# Side-chain swaps in a nanobody directed at FliS

The helical site on the bacterial flagellar protein FliS sets hydrophobic side chains beside charged ones, so a binder must cover greasy surface without leaving charges buried and unpaired. All structures and outcomes here were computed, not measured, with each change judged by a model's assessment of the interface.

FliS target: MVLLFEGAVRFLERARLALESRDTAAFHHNLNRADAILDELLATLDLSQGEIASRLQGIYVFCKRQLADARLARDSAAVARVARWLRELGEAFDAASRTLRSETGAHAPGGAVRA

Starting nanobody: QVQLQESGGGLVQAGGSLRLSCAASGSTDSIDLMGWYRQAPGKEREFVAGIFYPVGLLYADSVKGRFTISRDNAKNTVYLQMNSLKPEDTAVYYCAVALSILAVLVGFNSRDIDYWGQGTQVTVSS

The predicted pose of the binder on its target:
């Protein structure tokens, strides 16, 4: 999951560079790849997991709509904003994943500090 | 760097309606999450409604079906339409902005709010 967020961020950064160089084909290509990652994130959601999963679904759908609007308007700021949100989510999932491994006795030599 | 100005408060009879507005100014290009909190006398500030289009529209249970939040992104303005007002809705209403998407996941905790307005008084008489 964390790798999906990182991949999407990388594609969105490439899309912004493509806008700066006026490379329309690369812009659309990199947006398509980020959009495919958002589809994968949506496909892996389990809505029976309660309100947090429903909020994640809404965030992913919102990201896709923002990217669709940014494609039409060639809006670099909107692309950057989506990249920031996905980076924040990726960092939150990475932190939660490390905490879960510590609590389940995953092989780790040091203890995690709980907040 | 972000300044929030509320308007639209006032005195209204129970069953009445008010529309609050909050205009954001300053460094507004990163404002993704806007909402409303309220604080009644002697109580803690509580969440009322929040908007992060299209993730949406989050409402406190006590206002669901009566209040509607909306946003005009072109004007960086958020609105709170308050219908069927009750005396228990009496409070100072604060506009709020969060800069992090994580605020959506954790339910708009007041500690996650980055900017507050000065507040506007709403008084609902019985």
């Amino acid at each position: 999951m964390v790798l999906l967020f990182e991949g999407a961020v990388r594609f969105l950064e490439r899309a912004r560079l493509a806008l700066e160089s006026r490379d329309t084909a690369a812009f659309h290509h990199n947006l398509n790849r980020a959009d495919a990652i958002l589809d994968e994130l949506l496909a892996t959601l389990d809505l029976s997991q309660g309100e947090i999963a429903s909020r994640l679904q809404g965030i992913y759908v919102f990201c896709k709509r923002q990217l669709a609007d940014a494609r039409l308007a060639r809006d670099s700021a909107a692309v950057a904003r989506v990249a920031r949100w996905l980076r924040e989510l990726g960092e939150a999932f990475d932190a939660a994943s490390r905490t879960l491994r510590s609590e389940t006795g995953a092989h780790a030599p040091g203890g995690a500090v709980r907040a | 760097q972000v300044q929030l100005q509320e308007s639209g408060g006032g005195l209204v009879q129970a069953g009445g309606s008010l529309r609050l507005s909050c205009a954001a100014s300053g460094s507004t290009d990163s404002i993704d999450l806007m909402g409303w909190y309220r604080q009644a006398p002697g109580k803690e500030r509580e969440f009322v409604a929040g908007i992060f289009y299209p993730v949406g529209l989050l409402y406190a249970d006590s206002v669901k079906g009566r209040f509607t939040i909306s946003r005009d992104n072109a004007k960086n303005t958020v609105y709170l339409q308050m219908n069927s007002l009750k005396p228990e809705d009496t409070a100072v209403y604060y506009c709020a902005v969060a800069l992090s998407i994580l605020a959506v996941l954790v339910g708009f905790n007041s500690r996650d709010i980055d900017y507050w307005g000065q507040g506007t008084q709403v008084t609902v008489s019985s």

Numbering is sequential along each chain and follows no antibody scheme. Swapped residues always belong to the nanobody, and the residues they contact to FliS.

## 1. Positions 52, 104 and 105

The first variant put tryptophan in place of Phe52, lysine in place of Val104 and tryptophan in place of Leu105. Phe52 had rested on target Phe62, Val104 on Ile59, and Leu105 on Ile52, Leu56 and Ile59. Predicted affinity fell, and no reliable pose emerged. Added bulk and charge may suit this hydrophobic surface poorly.

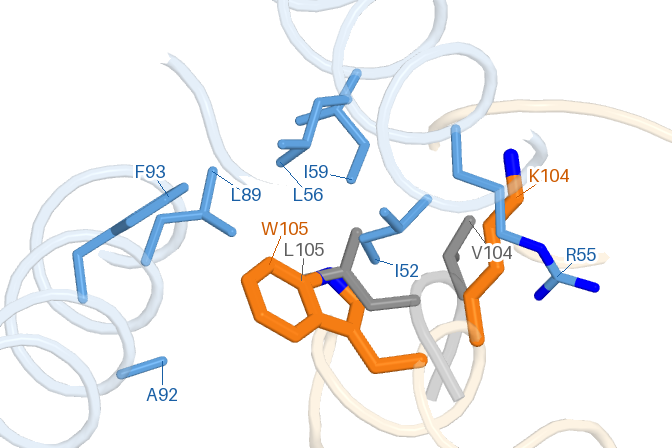
Tryptophan in place of Leu105 and lysine in place of Val104 near target Ile52, Leu56 and Ile59, with old side chains gray, new ones orange and target residues blue. In every panel, a dashed line is a polar contact in that particular model; the description keeps to bonds found in a majority of the models.

## 2. Positions 30, 52 and 53

Next came arginine in place of Ser30, which grazed target Arg84, with leucine in place of Phe52 and tryptophan in place of Tyr53, both bordering Phe62. The modelled interface improved greatly, making this the working design. Leu52 packed against both Phe62 and Trp85, Trp53 brushed those rings and Arg81, and Arg30 lay against Arg84 despite their like charges. Broader coverage of the aromatics may have helped, though no swap was isolated.

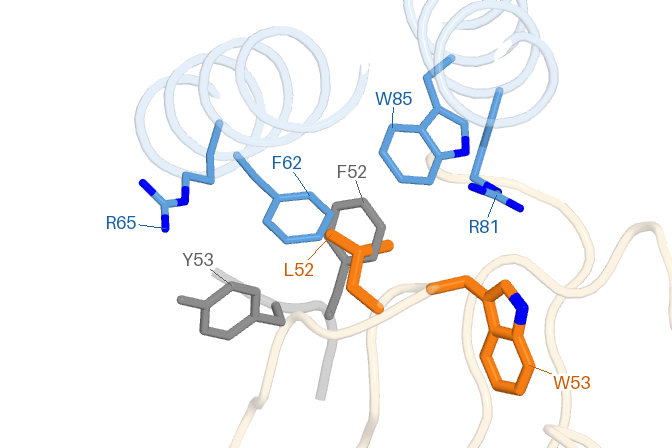
Leucine and tryptophan in place of Phe52 and Tyr53, near target Phe62 and Trp85.

## 3. Positions 56, 101 and 105

This variant carried proline in place of Gly56, which skimmed target Phe62, and valine in place of both Ile101 and Leu105. Ile101 had packed against Ile59, Trp85 and Leu89, and Leu105 against Ile52, Leu56 and Ile59. It underperformed badly in silico. Val101 kept its partners, Val105 lost Ile52, and Pro56 made no lasting contact. Looser packing or a constrained CDR2 backbone could be responsible.

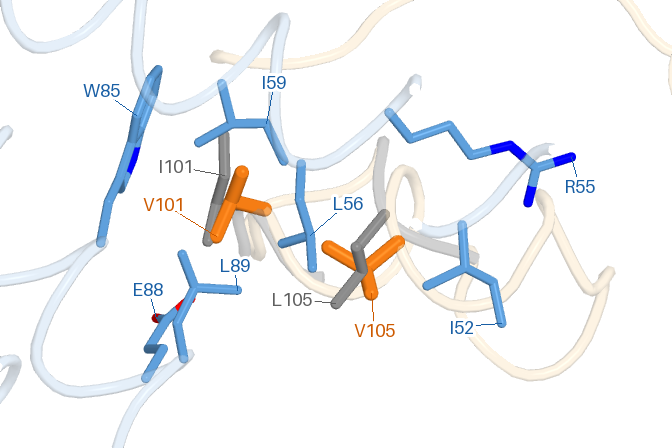
Valine in place of Leu105 and Ile101, near target Ile59, Trp85 and Leu89.

## 4. Positions 54 and 55

With glycine in place of Pro54, which lay on target Gln66, came alanine in place of Val55, which brushed Phe62 and Gln66. The modelled interface deteriorated. Ala55 packed on Phe62, but Gly54 lost contact, and binder Ser100 no longer hydrogen-bonded to target Glu88. Removing proline may have loosened CDR2.

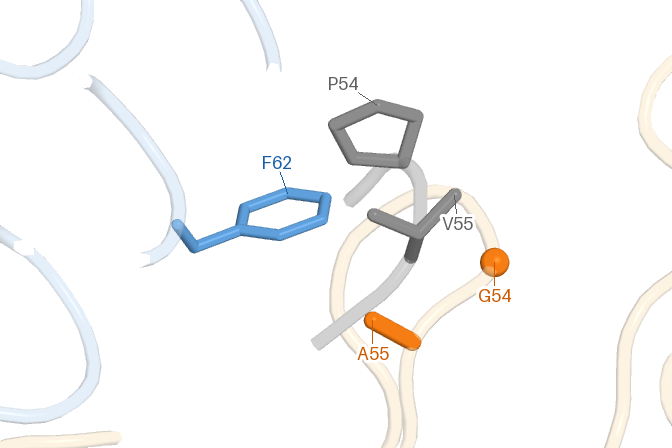
Glycine and alanine in place of Pro54 and Val55 near target Phe62, with the old binder overlaid on the new pose.

## 5. Positions 32, 55 and 56

Tryptophan went in place of both Asp32 and Val55, and glutamate in place of Gly56. Asp32 had formed a salt bridge with target Arg84 and a hydrogen bond with Trp85, while the other two grazed Phe62. Predicted affinity fell steeply. The pose shifted, and binder Leu52 left both target aromatics. Trp32 still packed on Trp85, and Glu56 paired with target Arg55, apparently too little to offset the lost contacts.

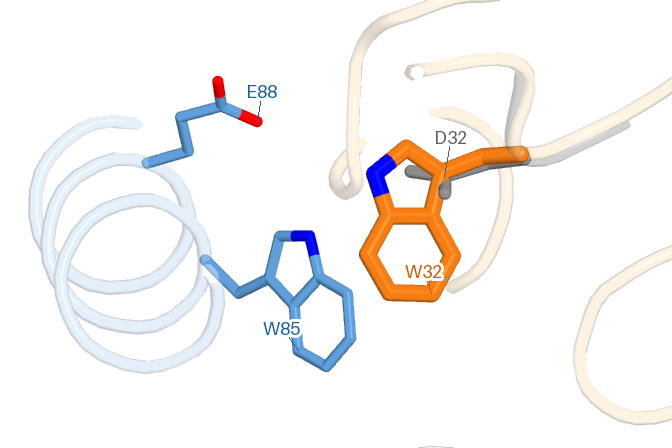
Tryptophan in place of Asp32 near target Trp85 and Glu88, with the old binder overlaid on the new pose.

## 6. Positions 32 and 102

The swaps were phenylalanine in place of Asp32, the partner of target Arg84, and glutamate in place of Leu102, which rested on Ala92. The variant strongly underperformed in silico and could not be placed with confidence. Losing a charge pair and putting an acid on nonpolar surface were both plausible causes.

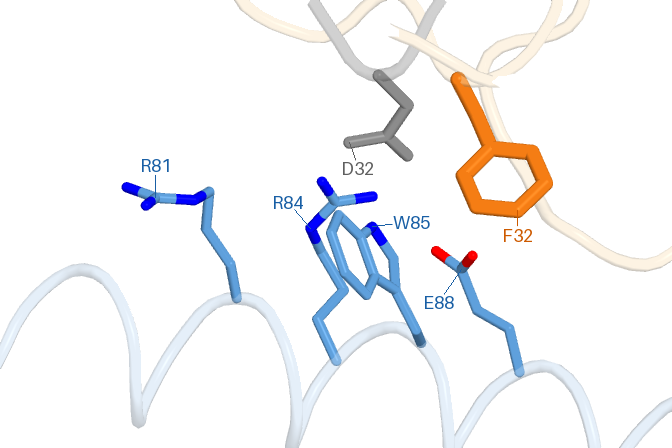
Phenylalanine in place of Asp32, near target Arg84 and Trp85.

## 7. Positions 32 and 100

Isoleucine in place of Asp32, which bonded to target Arg84 and Trp85, accompanied asparagine in place of Ser100, which hydrogen-bonded to Glu88. The modelled interface deteriorated sharply, leaving the pose uncertain. Isoleucine cannot reproduce aspartate's polar bonds, and asparagine may fit poorly where a small hydroxyl sat.

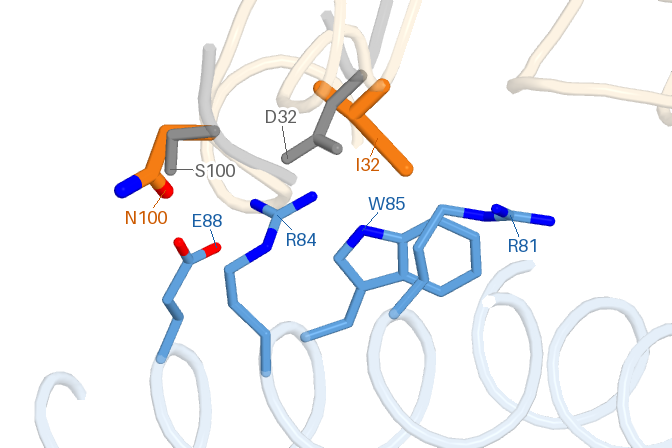
Isoleucine and asparagine in place of Asp32 and Ser100, near target Arg84, Trp85 and Glu88.

## 8. Positions 105 and 112

This variant had valine in place of Leu105, which covered target Ile52, Leu56 and Ile59, and arginine in place of Asp112, which had no steady partner. Predicted affinity rose, and it became the working design. Val105 kept leucine's contacts, including a backbone hydrogen bond to target Arg55, while Arg112 found no partner. Binder Val55 settled onto Phe62. The contacts did not clearly explain the gain, but valine at 105 alone was unlikely to have caused variant 3's decline.

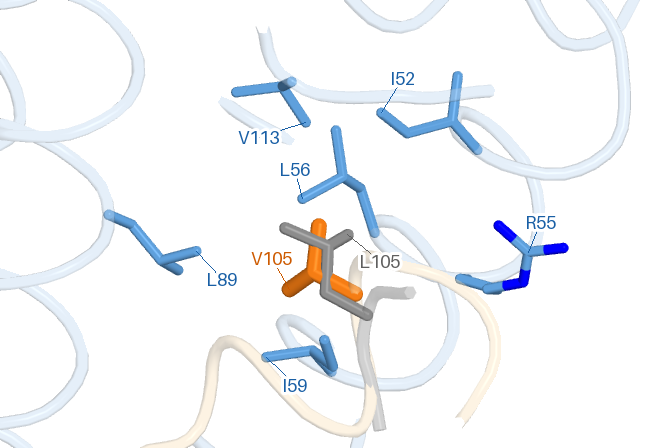
Valine in place of Leu105, near target Ile52, Arg55, Leu56 and Ile59.

## 9. Positions 54 and 101

Glycine in place of Pro54, the contact for target Gln66, was paired with valine in place of Ile101, which spanned Ile59, Trp85 and Leu89. A large fall in predicted affinity followed. In a shifted pose, Val101 lost Ile59 and Trp85, and binder Asp32 lost its bonds to Arg84 and Trp85. A shorter side chain and a looser loop may together have unseated the nanobody.

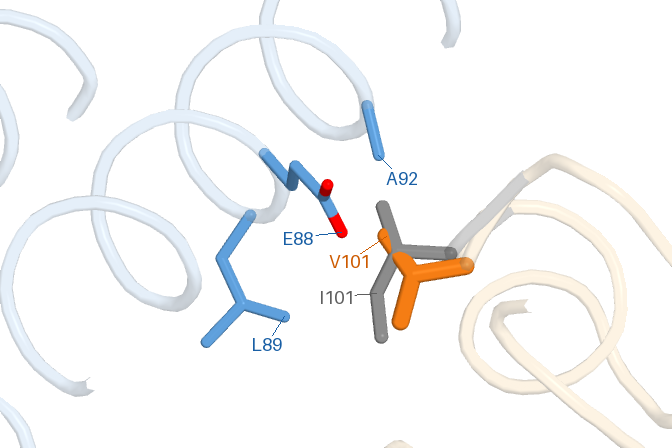
Valine in place of Ile101 near target Glu88 and Leu89, with the old binder overlaid on the new pose.

## 10. Positions 32 and 101

Here asparagine stood in place of Asp32, which paired with target Arg84, and phenylalanine in place of Ile101, which nestled among Ile59, Trp85 and Leu89. The modelled interface deteriorated severely, with no dependable pose. Asparagine keeps aspartate's shape but not its charge, and phenylalanine may have been too bulky.

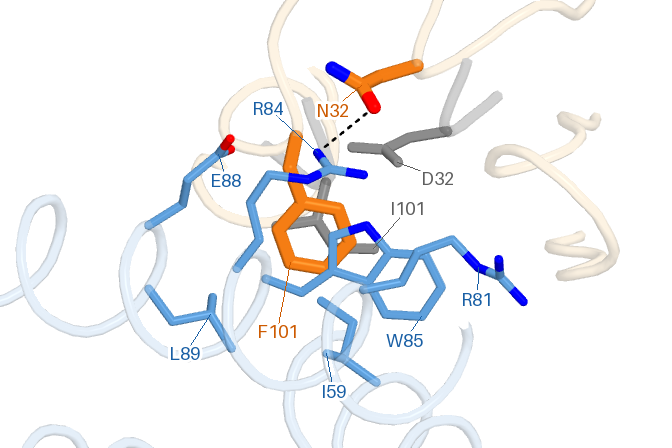
Phenylalanine and asparagine in place of Ile101 and Asp32, near target Ile59, Arg84 and Trp85.

## 11. Positions 100 and 105

Phenylalanine in place of Ser100, the hydrogen-bond partner of target Glu88, came with leucine in place of Val105, which covered Ile52, Leu56 and Ile59. Predicted affinity fell a long way, and the placement was unresolved. Because leucine had been accommodated earlier, the large nonpolar ring at 100 was the likelier cause.

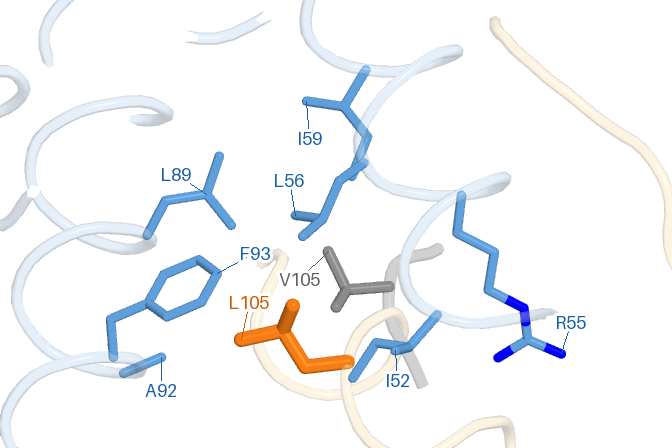
Leucine in place of Val105, near target Ile52, Leu56 and Ile59.

## 12. Positions 32, 99 and 102

This variant combined proline in place of Asp32, phenylalanine in place of Leu99 and glycine in place of Leu102. These had respectively paired with target Arg84, grazed Arg84 and Glu88, and rested on Ala92. It underperformed by a wide margin in silico, with no trustworthy pose. Lost charge pairing, lost packing and altered loop shapes could all have contributed.

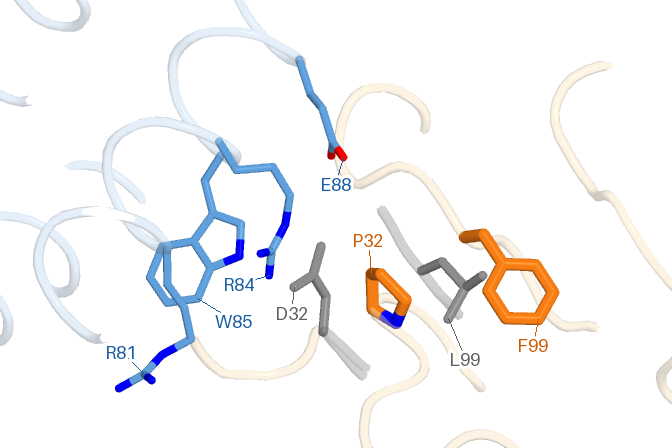
Proline and phenylalanine in place of Asp32 and Leu99, near target Arg84, Trp85 and Glu88.

## 13. Positions 55 and 106

Alanine went in place of Val55, which packed on target Phe62, and serine in place of Val106, which skimmed Arg55. The variant outperformed the working design in silico and replaced it. Ala55 only brushed Phe62, Ser106 lightly touched Arg55 and Ala115, and binder Val105 lost Ile52 and Leu56. This thinner packing did not explain the gain, although serine may suit a polar edge.

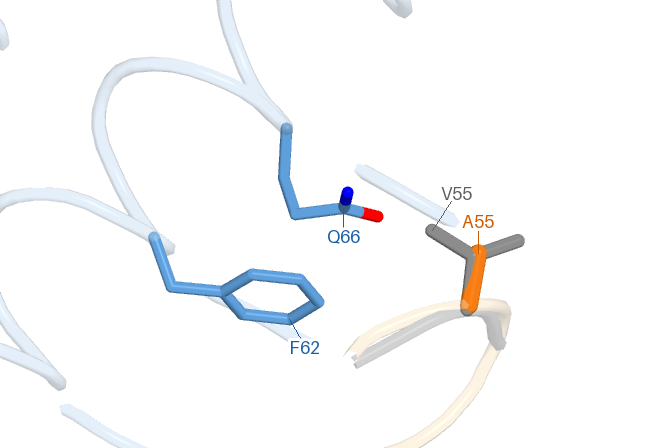
Alanine in place of Val55, near target Phe62 and Gln66.

## 14. Positions 55, 99 and 112

Isoleucine in place of Ala55, serine in place of Leu99 and glutamate in place of Arg112 altered light contacts, respectively with target Phe62, with Arg84 and Glu88, and with Ala115. Predicted affinity was essentially unchanged, and the working design stayed. Ile55 packed on Phe62, Ser99 kept leucine's glancing contacts, and Glu112 had no steady partner. These positions appeared tolerant, unless opposing effects cancelled.

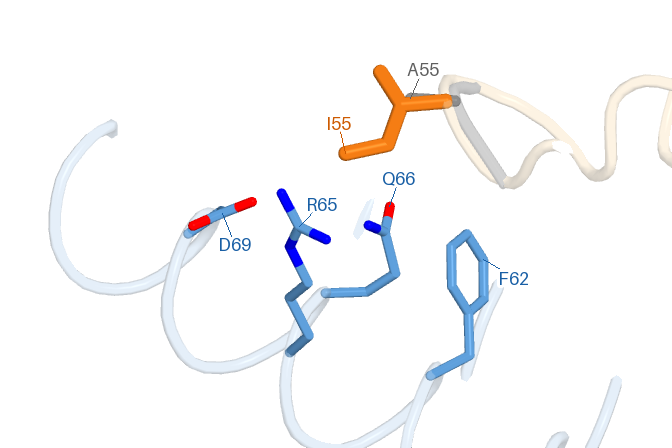
Isoleucine in place of Ala55, near target Phe62 and Gln66.

## 15. Positions 30, 53 and 104

The swaps were asparagine in place of Arg30, arginine in place of Trp53 and isoleucine in place of Val104. Arg30 had lain against target Arg84, Trp53 beside Phe62, Arg81 and Trp85, and Val104 on Ile59. The modelled interface deteriorated. Asn30 lost contact, Arg53 packed on the like-charged Arg81, and Ile104 retained Ile59, suggesting that the cost lay at 30 or 53.

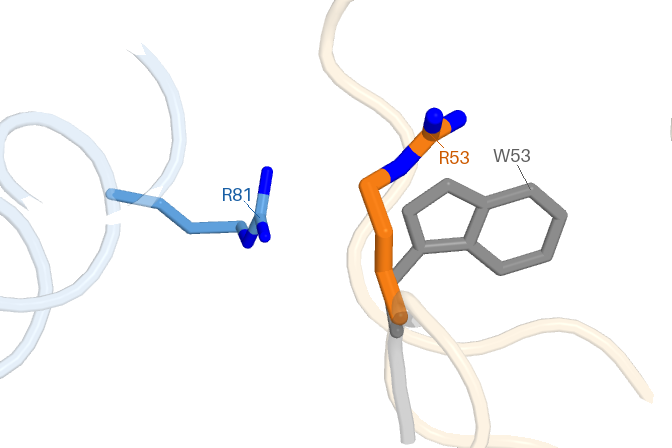
Arginine in place of Trp53, near target Arg81.

## 16. Positions 100 and 101

Isoleucine in place of Ser100, which bonded to target Glu88, joined valine in place of Ile101, which contacted Ile59, Trp85 and Leu89. Predicted affinity fell sharply, and no convincing pose remained. Removing a hydroxyl and shortening its hydrophobic neighbour probably undermined CDR3's seating.

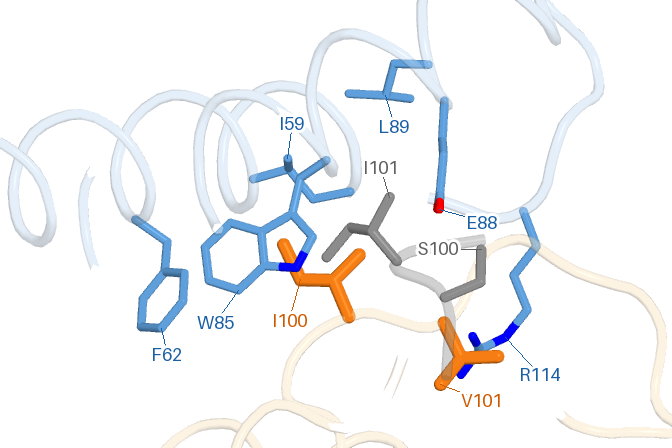
Isoleucine and valine in place of Ser100 and Ile101, near target Trp85, Glu88 and Leu89.

## 17. Positions 29 and 54

Phenylalanine was put in place of Asp29, which had no steady contact, and glycine in place of Pro54, which touched target Gln66. The variant underperformed in silico. Neither new residue engaged FliS, although binder Trp53 packed onto Arg81 and Trp85. Every variant with Gly54 had lost ground, consistent with proline supporting the loop.

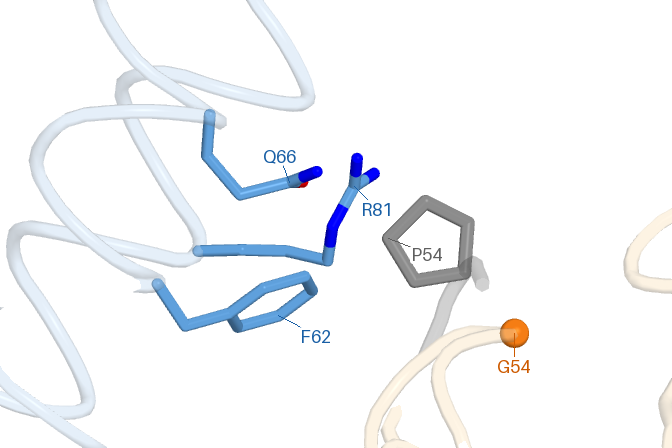
Glycine in place of Pro54, near target Phe62 and Gln66.

## 18. Positions 32, 102 and 112

This variant placed isoleucine in place of Asp32, asparagine in place of Leu102 and glutamate in place of Arg112. Asp32 had bonded to target Arg84 and Trp85, Leu102 had skirted Glu88, Leu89, Ala92 and Ala115, and Arg112 had grazed Ala115. The modelled interface deteriorated drastically, with no credible pose. Glu112 had appeared harmless in variant 14, pointing to the lost salt bridge or the polar residue at 102.

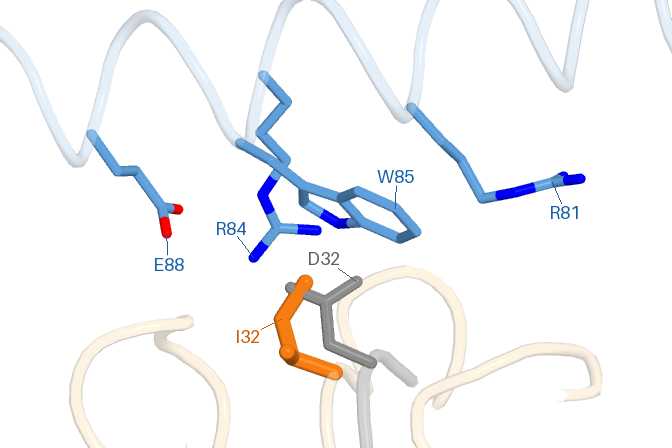
Isoleucine in place of Asp32, near target Arg84 and Trp85.

## What FliS asks of a binder

Variant 13 was the best design overall, with a confidently modelled interface and far higher predicted affinity than the start. It carried Arg30, Leu52, Trp53, Ala55, Val105, Ser106 and Arg112.

Final nanobody: QVQLQESGGGLVQAGGSLRLSCAASGSTDRIDLMGWYRQAPGKEREFVAGILWPAGLLYADSVKGRFTISRDNAKNTVYLQMNSLKPEDTAVYYCAVALSILAVVSGFNSRRIDYWGQGTQVTVSS

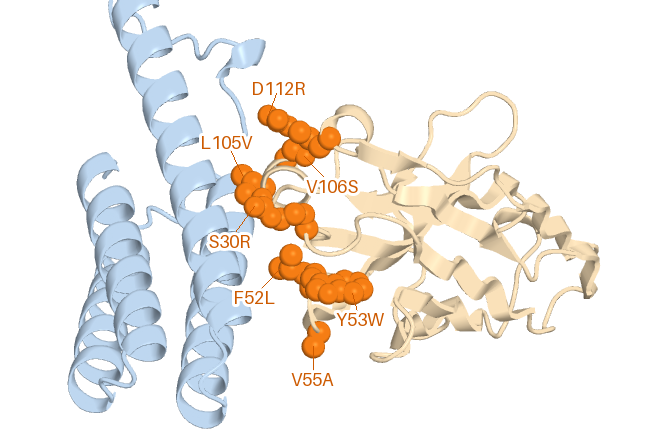
The final complex, with FliS pale blue, the nanobody pale orange and side chains differing from the start as orange spheres.

The predictions favored a hydrophobic core with polar anchors beside it. On the binder, that meant isoleucine at 101 against target Ile59, Trp85 and Leu89, compact aliphatic residues at 104 and 105 over Ile59, and leucine at 52 across Phe62 and Trp85, supported by Trp53 and Pro54. The anchors were aspartate at 32, bonded to target Arg84 and Trp85, and serine at 100, bonded to Glu88. Binder positions 55, 99 and 112 appeared more forgiving.

Although no swap was tested alone, the predictions argued against removing the charge at 32, enlarging Ser100, resizing Ile101, putting glycine at 54, or trading Leu102 for glycine or a polar residue.